# Reading an Antibody Interface, One Mutation at a Time

The target is a nuclear pore complex subunit from Cytophagales, possibly one domain of it. The site poses a mixed chemical problem. Acidic residues (D74, E80, E103, E106, D107) sit near lysines (K70, K109), polar side chains (T66, S69, N77) and greasy or aromatic ones (L73, F108, Y110, L111, L112). A binder has to satisfy charge, polarity and grease at once.

The binder is an antibody Fv. H: marks its heavy chain and L: its light chain; residue names without a prefix belong to the target. Numbering runs sequentially along each chain. Structures and outcomes here are all calculated, and no experiment has tested them.

Target: MYTAKGTESSPEIHLDFQKGLFRISGKSIPENPWEVYQPILDHLAEYQKAPISDTILEIELEFFNTSSSKMLLDIINELEKIHAANKSNVLIKWMYNDEDMMEVGEDFKYLLSVPFELINVS

Starting binder: VH: QVQLQQSDAELVKPGASVKISCKASGYTFTSDFMHWAKQKPEQGLEWIGYINPESGKTKYNEKFKGKATLTADKSSSTAYMQLNSLTSEDSAVYFCKRAGRPHWGQGTTLTVSS VL: DIQMTQSPASLSVSVGETVTITCRASENIDIFLAWYQQKQGKSPQLLVYATDYLADGVPSRFSGSGSGTQYSLKINSLQSEDFGSYYCQHFKNLVETFGGGTRLEIK

Here is the predicted structure of the unmutated complex.
């Protein structure tokens, strides 16, 4: 299991590899996005070798910057590879509470072929 | 396998209307938006608009408002584009395209000739 | 209203050469840029999505790059099957914008 505590500029992160439940939430405007997101990518590189049968990534961000966009897409693409290889049933849950974040979620969904749900949590 | 099968080429007279179909298979039709694009001979691609097949909600490029009307039929998994008041400027190949990593229809050639 | 300026409009090259096609956006478009290849009489086929990800089955001689307002598609060691037209595409809030295209011809 990997966890990181959220701050005013970085998200809360929870990766439960035994349950296949991954969550990124809060705010993401870090000065160095690689320090925030690279640990997730490193763990996914190991997870993809023997993933659990069902994998869920929940994203519930109030807002995030452009550099976070690239890192989030990198993470989702690693999960998409696991899905495409039939190693796990992957689902991305994009949780939003305003129209701006809903529209960003739709733009991400249209880039990807992995199962991707937009969920209103307002 | 995802497939978008468009209706056959049309030869029509100026002033007429035409309705082009796009039948989807290999995925849940209502899960993705359907986009339409125009391509004139030896010219680039132009976005016409989209329809959300679940709700029927549409959005149009301003250039095509009043020209194009997008509809969808959930029961047949078919999207439609109607083009009105045809002129020679409407002669083109028209594509439907699923959103996301796109799957394109094969194109429907429209020729407007007197 | 975003404008996409693609260059060059056409290019005549020989098999084995390296080609770069560019797209300039009128404003920052983040990662939301795709590249398509279109053979005459066929539908466009996705080559690159989200700036630099290769679509499934696309040879590694293709690569995308860019950020902000400047984006490029590079074709290393060009093959005979690579001739055709190329388009960049941006989208935002589900609105799509295409570049003007580049016709790649054999010299």

## 1. L:Y53N and L:F91L

Q: In the starting binder, L:Y53 (CDR-L2) packs against L73 and N77 and hydrogen-bonds to D74. L:F91 (CDR-L3) packs on D107, Y110 and L111. Would making L:Y53N and L:F91L together hurt how this binder sticks to the target?

A: No, the pair is predicted to help, and this candidate becomes the current lead. L:N53 makes only slight contact with K70, L73 and N77, while L:L91 keeps D107 and Y110 but loses L111. L:N93 gains a hydrogen bond to E103. Perhaps the smaller side chains let the neighboring loop settle better, though the two mutations can't be separated.

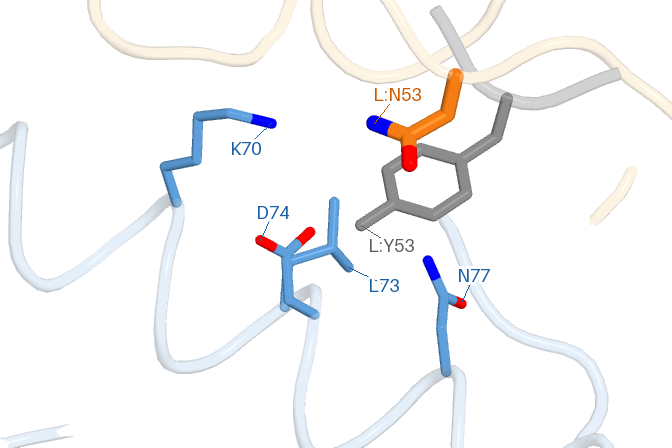
Close-up of L:Y53N near K70, L73, D74 and N77, with the old side chain gray, the new one orange and the target's residues blue. The close-ups each come from a single predicted structure, whose polar contacts are dashed; the discussion ignores those that don't recur across predictions.

## 2. H:K57D and H:A99E

Q: H:K57 (CDR-H2) has no steady contact with the target. H:A99 (CDR-H3) packs on Y110. If you tried H:K57D and H:A99E in the binder, what outcome for binding would you anticipate?

A: A predicted improvement, so both mutations carry forward in a new current lead. Yet H:D57 still has no steady contact, and H:E99 packs on Y110 just as the alanine did. The contacts don't explain the gain.

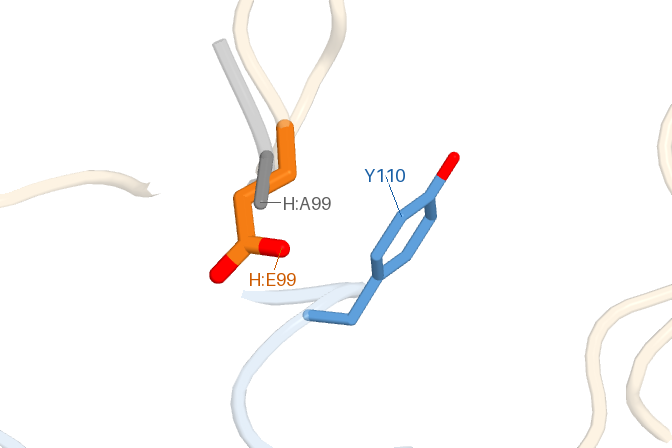
Close-up of H:A99E beside Y110.

## 3. L:L91F and L:E96D

Q: L:L91 packs on D107 and Y110, and L:E96, also in CDR-L3, hydrogen-bonds to Y110. Does changing them, with L:L91F and L:E96D, impair binding of this binder to the target?

A: Yes, binding is predicted to be impaired, and the current lead stays. L:F91 packs on Y110 and L111 but no longer on D107. L:D96 keeps its hydrogen bond to Y110 and packs there too. Meanwhile L:N93 loses its hydrogen bond to E103, and L:L94 a backbone one to D107. Those lost polar contacts may outweigh the added greasy ones.

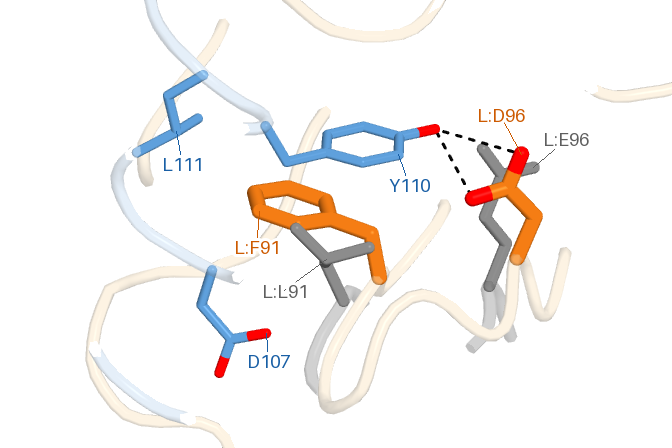
Close-up of L:L91F and L:E96D near D107, Y110 and L111.

## 4. L:N53V and L:E96W

Q: L:N53 touches L73 and N77 only lightly, while L:E96 hydrogen-bonds to Y110. I'm tempted to drop the candidate with L:N53V and L:E96W from the panel. Would that mean missing a better binder?

A: No, drop it; predicted binding declines sharply, and the lead is unchanged. The model can't place this variant reliably, so there are no new contacts to read. One plausible reason is that tryptophan brings bulk where a smaller, charged side chain had served, but L:N53V may contribute.

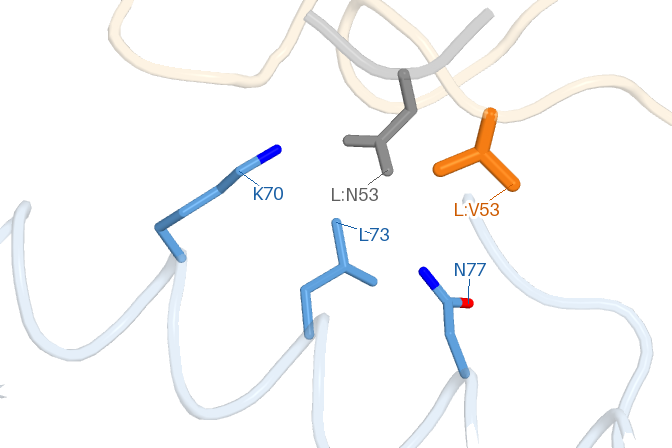
Close-up of L:N53V near K70, L73 and N77.

## 5. L:K92Y and L:L94R

Q: Both residues are in CDR-L3. L:K92 makes slight contact with D107. L:L94 packs on E106 and Y110, and its backbone hydrogen-bonds to D107. Would L:K92Y plus L:L94R likely compromise the hold of the binder on the target?

A: Yes, the hold is predicted to weaken, so the lead stands. This happens despite attractive new contacts: L:Y92 hydrogen-bonds to E103, and L:R94 forms a salt bridge with E106 while keeping the backbone bond to D107. What goes missing is leucine's packing on E106 and Y110, which the salt bridge may not repay.

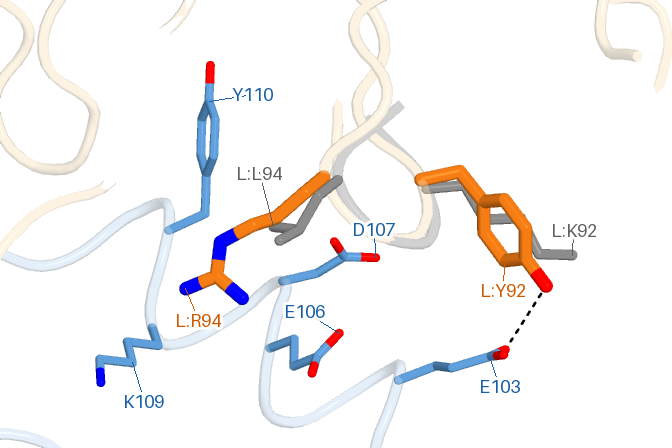
Close-up of L:K92Y and L:L94R near E103, E106, D107, K109 and Y110.

## 6. H:G100W and L:L91V

Q: H:G100 (CDR-H3) meets Y110 backbone to backbone, through a hydrogen bond. L:L91 packs on D107 and Y110. Does combining H:G100W with L:L91V give this binder better affinity for the target than the current lead has?

A: No, much poorer predicted affinity, and the lead remains. No trustworthy arrangement emerges for the complex. A likely reason is size: glycine has no side chain, and tryptophan has the largest of all. The milder L:L91V can't be cleared, however.

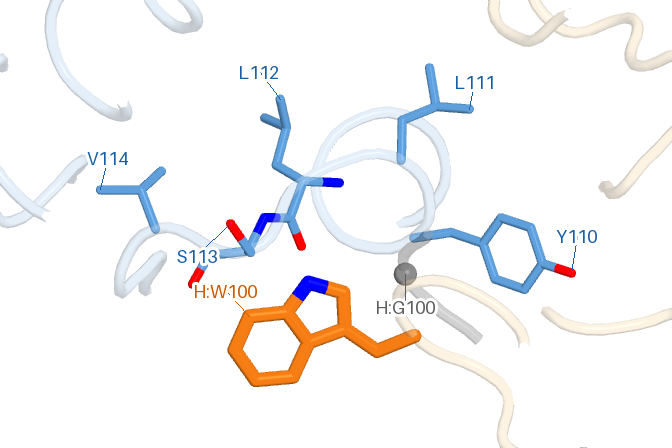
Close-up of H:G100W near Y110, L111, L112, S113 and V114.

## 7. L:Y49R and L:N53D

Q: L:Y49, a framework residue, and L:N53 both lie near N77 and touch it lightly; L:N53 also grazes L73. Would L:Y49R with L:N53D hurt how this binder sticks to the target?

A: Yes, it's predicted to hurt badly, and the lead is kept. L:R49 does hydrogen-bond to N77, and L:K92 gains a salt bridge with D107. But L:L91 stops packing on D107, and hydrogen bonds vanish from L:Q89 to Y110 and from L:N93 to E103. The losses in CDR-L3 may cost more than the new contacts return.

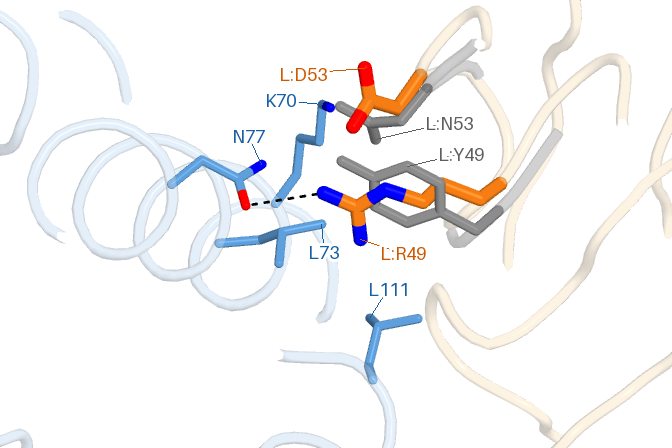
Close-up of L:Y49R and L:N53D near K70, L73, N77 and L111.

## 8. L:L91F and L:N93D

Q: L:L91 packs on D107 and Y110. L:N93 packs on E103 and hydrogen-bonds to it, and its backbone bonds to D107. If you tried L:L91F and L:N93D in the binder, what outcome for binding would you anticipate?

A: A steep predicted decline; the lead holds. L:F91 reaches D107, Y110 and L111, but L:D93 loses the hydrogen bond to E103 and places a negative charge near both E103 and D107. Repulsion between like charges is the likely reason.

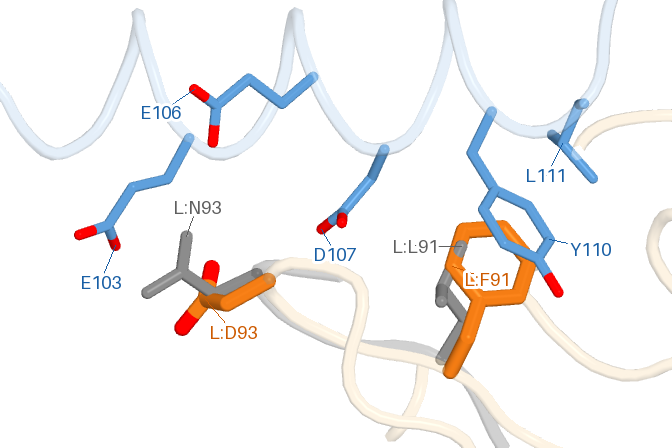
Close-up of L:L91F and L:N93D near E103, E106, D107, Y110 and L111.

## 9. H:S31T, H:D32Y and H:E54S

Q: In the current lead, H:S31 and H:D32 (CDR-H1) and H:E54 (CDR-H2) all lack steady contact with the target. Does mutating them, as H:S31T, H:D32Y and H:E54S, impair binding of this binder to the target?

A: No, it's predicted to improve binding, and all three mutations enter the new current lead. H:T31 hydrogen-bonds to K109 through its backbone, H:Y32 packs on K109, and H:R101 gains a backbone-to-backbone bond with Y110. H:S54 still touches nothing steadily. The tyrosine ring probably suits the long lysine side chain, though the credit can't be divided.

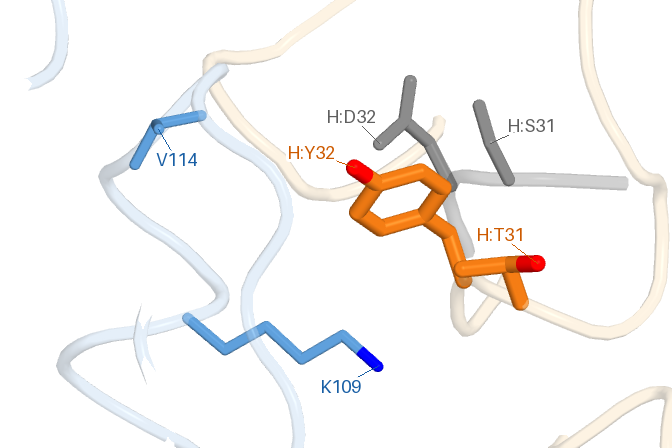
Close-up of H:S31T and H:D32Y near K109 and V114.

## 10. H:K97G, H:G100L and L:I31W

Q: H:K97 hydrogen-bonds to Y110, and H:G100 pairs with the same residue backbone to backbone. L:I31 (CDR-L1) packs on S69, K70 and L73. I'm tempted to drop the candidate with H:K97G, H:G100L and L:I31W. Would that mean missing a better binder?

A: No, drop it; binding is predicted to decline severely, and the lead stays. The modelled complex is too uncertain to yield contacts. Added bulk at H:G100 and L:I31, or the lost lysine, could each be responsible.

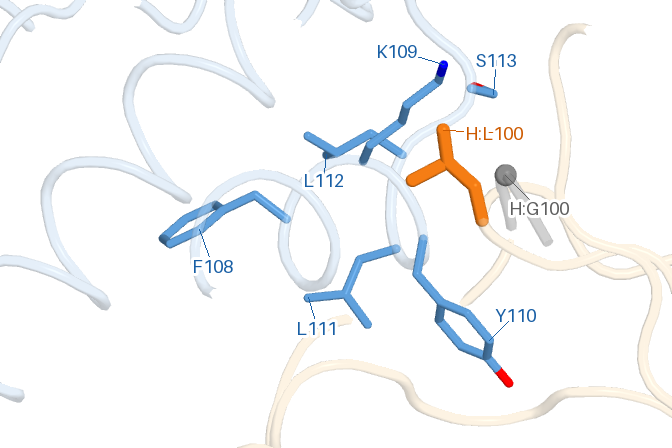
Close-up of H:G100L, laid onto the earlier design's pose, near F108, K109, Y110, L111, L112 and S113.

## 11. L:I31G, L:D52E and L:L91V

Q: L:I31 packs on S69, K70 and L73, L:D52 (CDR-L2) forms a salt bridge with K70, and L:L91 packs on D107 and Y110. Would L:I31G, L:D52E and L:L91V together likely compromise the hold of the binder on the target?

A: Yes, seriously, by prediction, so the lead is retained. Again no dependable pose appears. L:D52E preserves the charge, whereas L:I31G strips away a greasy side chain, which may matter more.

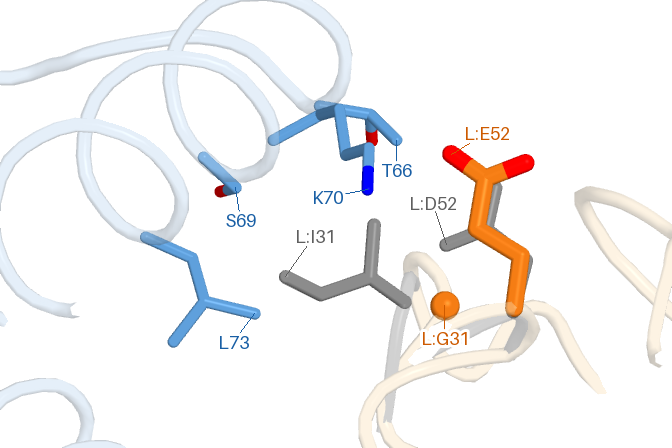
Close-up of L:I31G and L:D52E, laid onto the earlier design's pose, near T66, S69, K70 and L73.

## 12. H:R101I, L:D30S and L:K92H

Q: H:R101 (CDR-H3) forms a salt bridge with E80, bonds to the backbone of L111, and pairs backbone to backbone with Y110 and L112. L:D30 (CDR-L1) packs on T66 and hydrogen-bonds to T66 and S69. L:K92 brushes D107. Does the trio H:R101I, L:D30S and L:K92H give better affinity than the current lead has?

A: No, far poorer predicted affinity; the lead is untouched. The model offers no reliable placement. Isoleucine can't carry the charge that pairs with E80, a probable part of the loss.

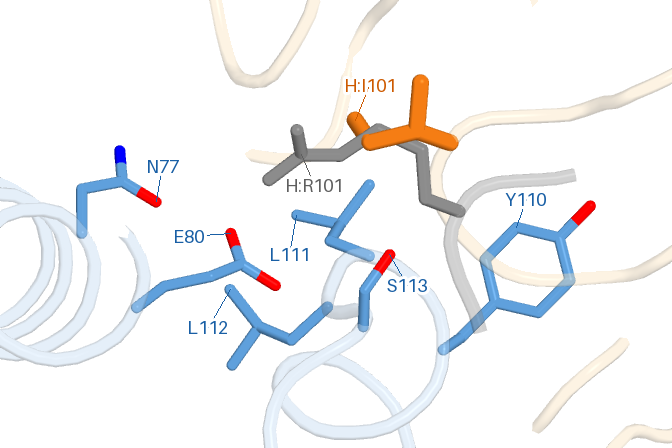
Close-up of H:R101I near N77, E80, Y110, L111, L112 and S113.

## 13. L:I31T and L:L91V

Q: L:I31 packs on S69, K70 and L73; L:L91 packs on D107 and Y110. Would L:I31T and L:L91V hurt how this binder sticks to the target?

A: Yes, a large loss is predicted, and the lead survives. The pose is once more unreliable. Both replacements are smaller, and threonine is more polar, so weaker greasy packing is a reasonable guess.

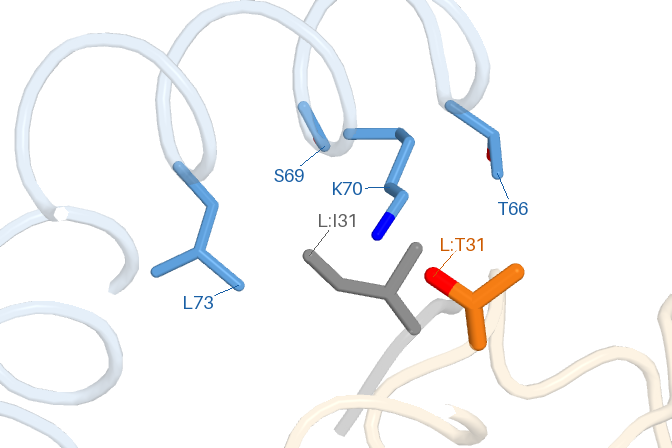
Close-up of L:I31T, laid onto the earlier design's pose, near T66, S69, K70 and L73.

## 14. H:G100N, L:D30A and L:F32V

Q: H:G100 pairs with Y110 through backbone alone. L:D30 hydrogen-bonds to T66 and S69, and L:F32 (CDR-L1) packs on D107, F108 and L111. If you tried H:G100N, L:D30A and L:F32V, what outcome for binding would you anticipate?

A: A predicted decline, leaving the lead in place. H:N100 keeps the backbone bond, adds hydrogen bonds to the backbone of K109 and L112, and packs on S113. But L:A30 barely meets T66, and L:V32 reaches only L111. The light chain's losses probably outweigh the heavy chain's gains.

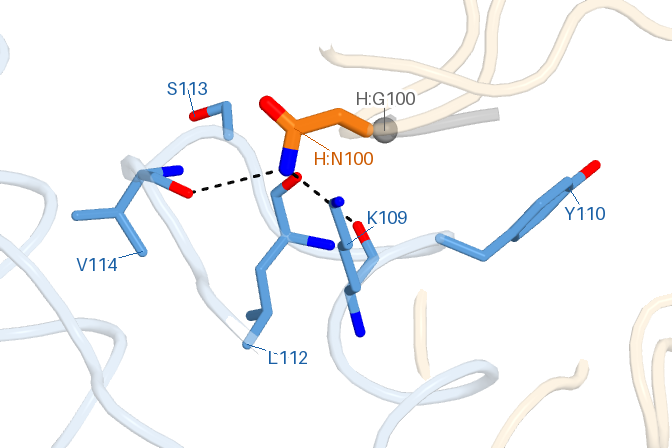
Close-up of H:G100N near K109, Y110, L112, S113 and V114.

## The final design

The best design is the lead from candidate 9, predicted to be far better than the start. It carries L:Y53N, L:F91L, H:K57D, H:A99E, H:S31T, H:D32Y and H:E54S.

Final binder: VH: QVQLQQSDAELVKPGASVKISCKASGYTFTTYFMHWAKQKPEQGLEWIGYINPSSGDTKYNEKFKGKATLTADKSSSTAYMQLNSLTSEDSAVYFCKREGRPHWGQGTTLTVSS VL: DIQMTQSPASLSVSVGETVTITCRASENIDIFLAWYQQKQGKSPQLLVYATDNLADGVPSRFSGSGSGTQYSLKINSLQSEDFGSYYCQHLKNLVETFGGGTRLEIK

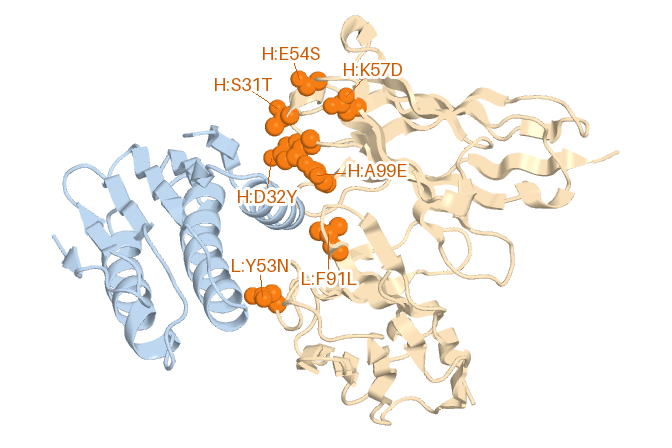
The whole final complex, with the target pale blue, the binder pale orange and the side chains that differ from the start shown as orange spheres.

## What this target wants from a binder

Most lessons rest on combined mutations, so treat them as leanings. The predictions favor charge matched to charge: H:R101 facing E80, and L:D52 facing K70. At L:N93, a neutral polar side chain suits acidic E103 and D107; an added negative charge there is best avoided.

They also favor greasy side chains at L:I31, L:F32 and L:L94. Glycine, threonine and tryptophan at L:31 all appear in failing combinations. At L:91, leucine appears in every lead since the first candidate, while valine and a return to phenylalanine occur only in candidates that decline. L:D30 seems worth keeping for its polar contacts with T66 and S69.

H:G100 is best left as glycine, since tryptophan, leucine and asparagine all accompany losses. An aromatic residue at H:32 looks useful beside K109. Above all, a new contact isn't automatically a gain: several candidates add hydrogen bonds or salt bridges and are still predicted to bind worse.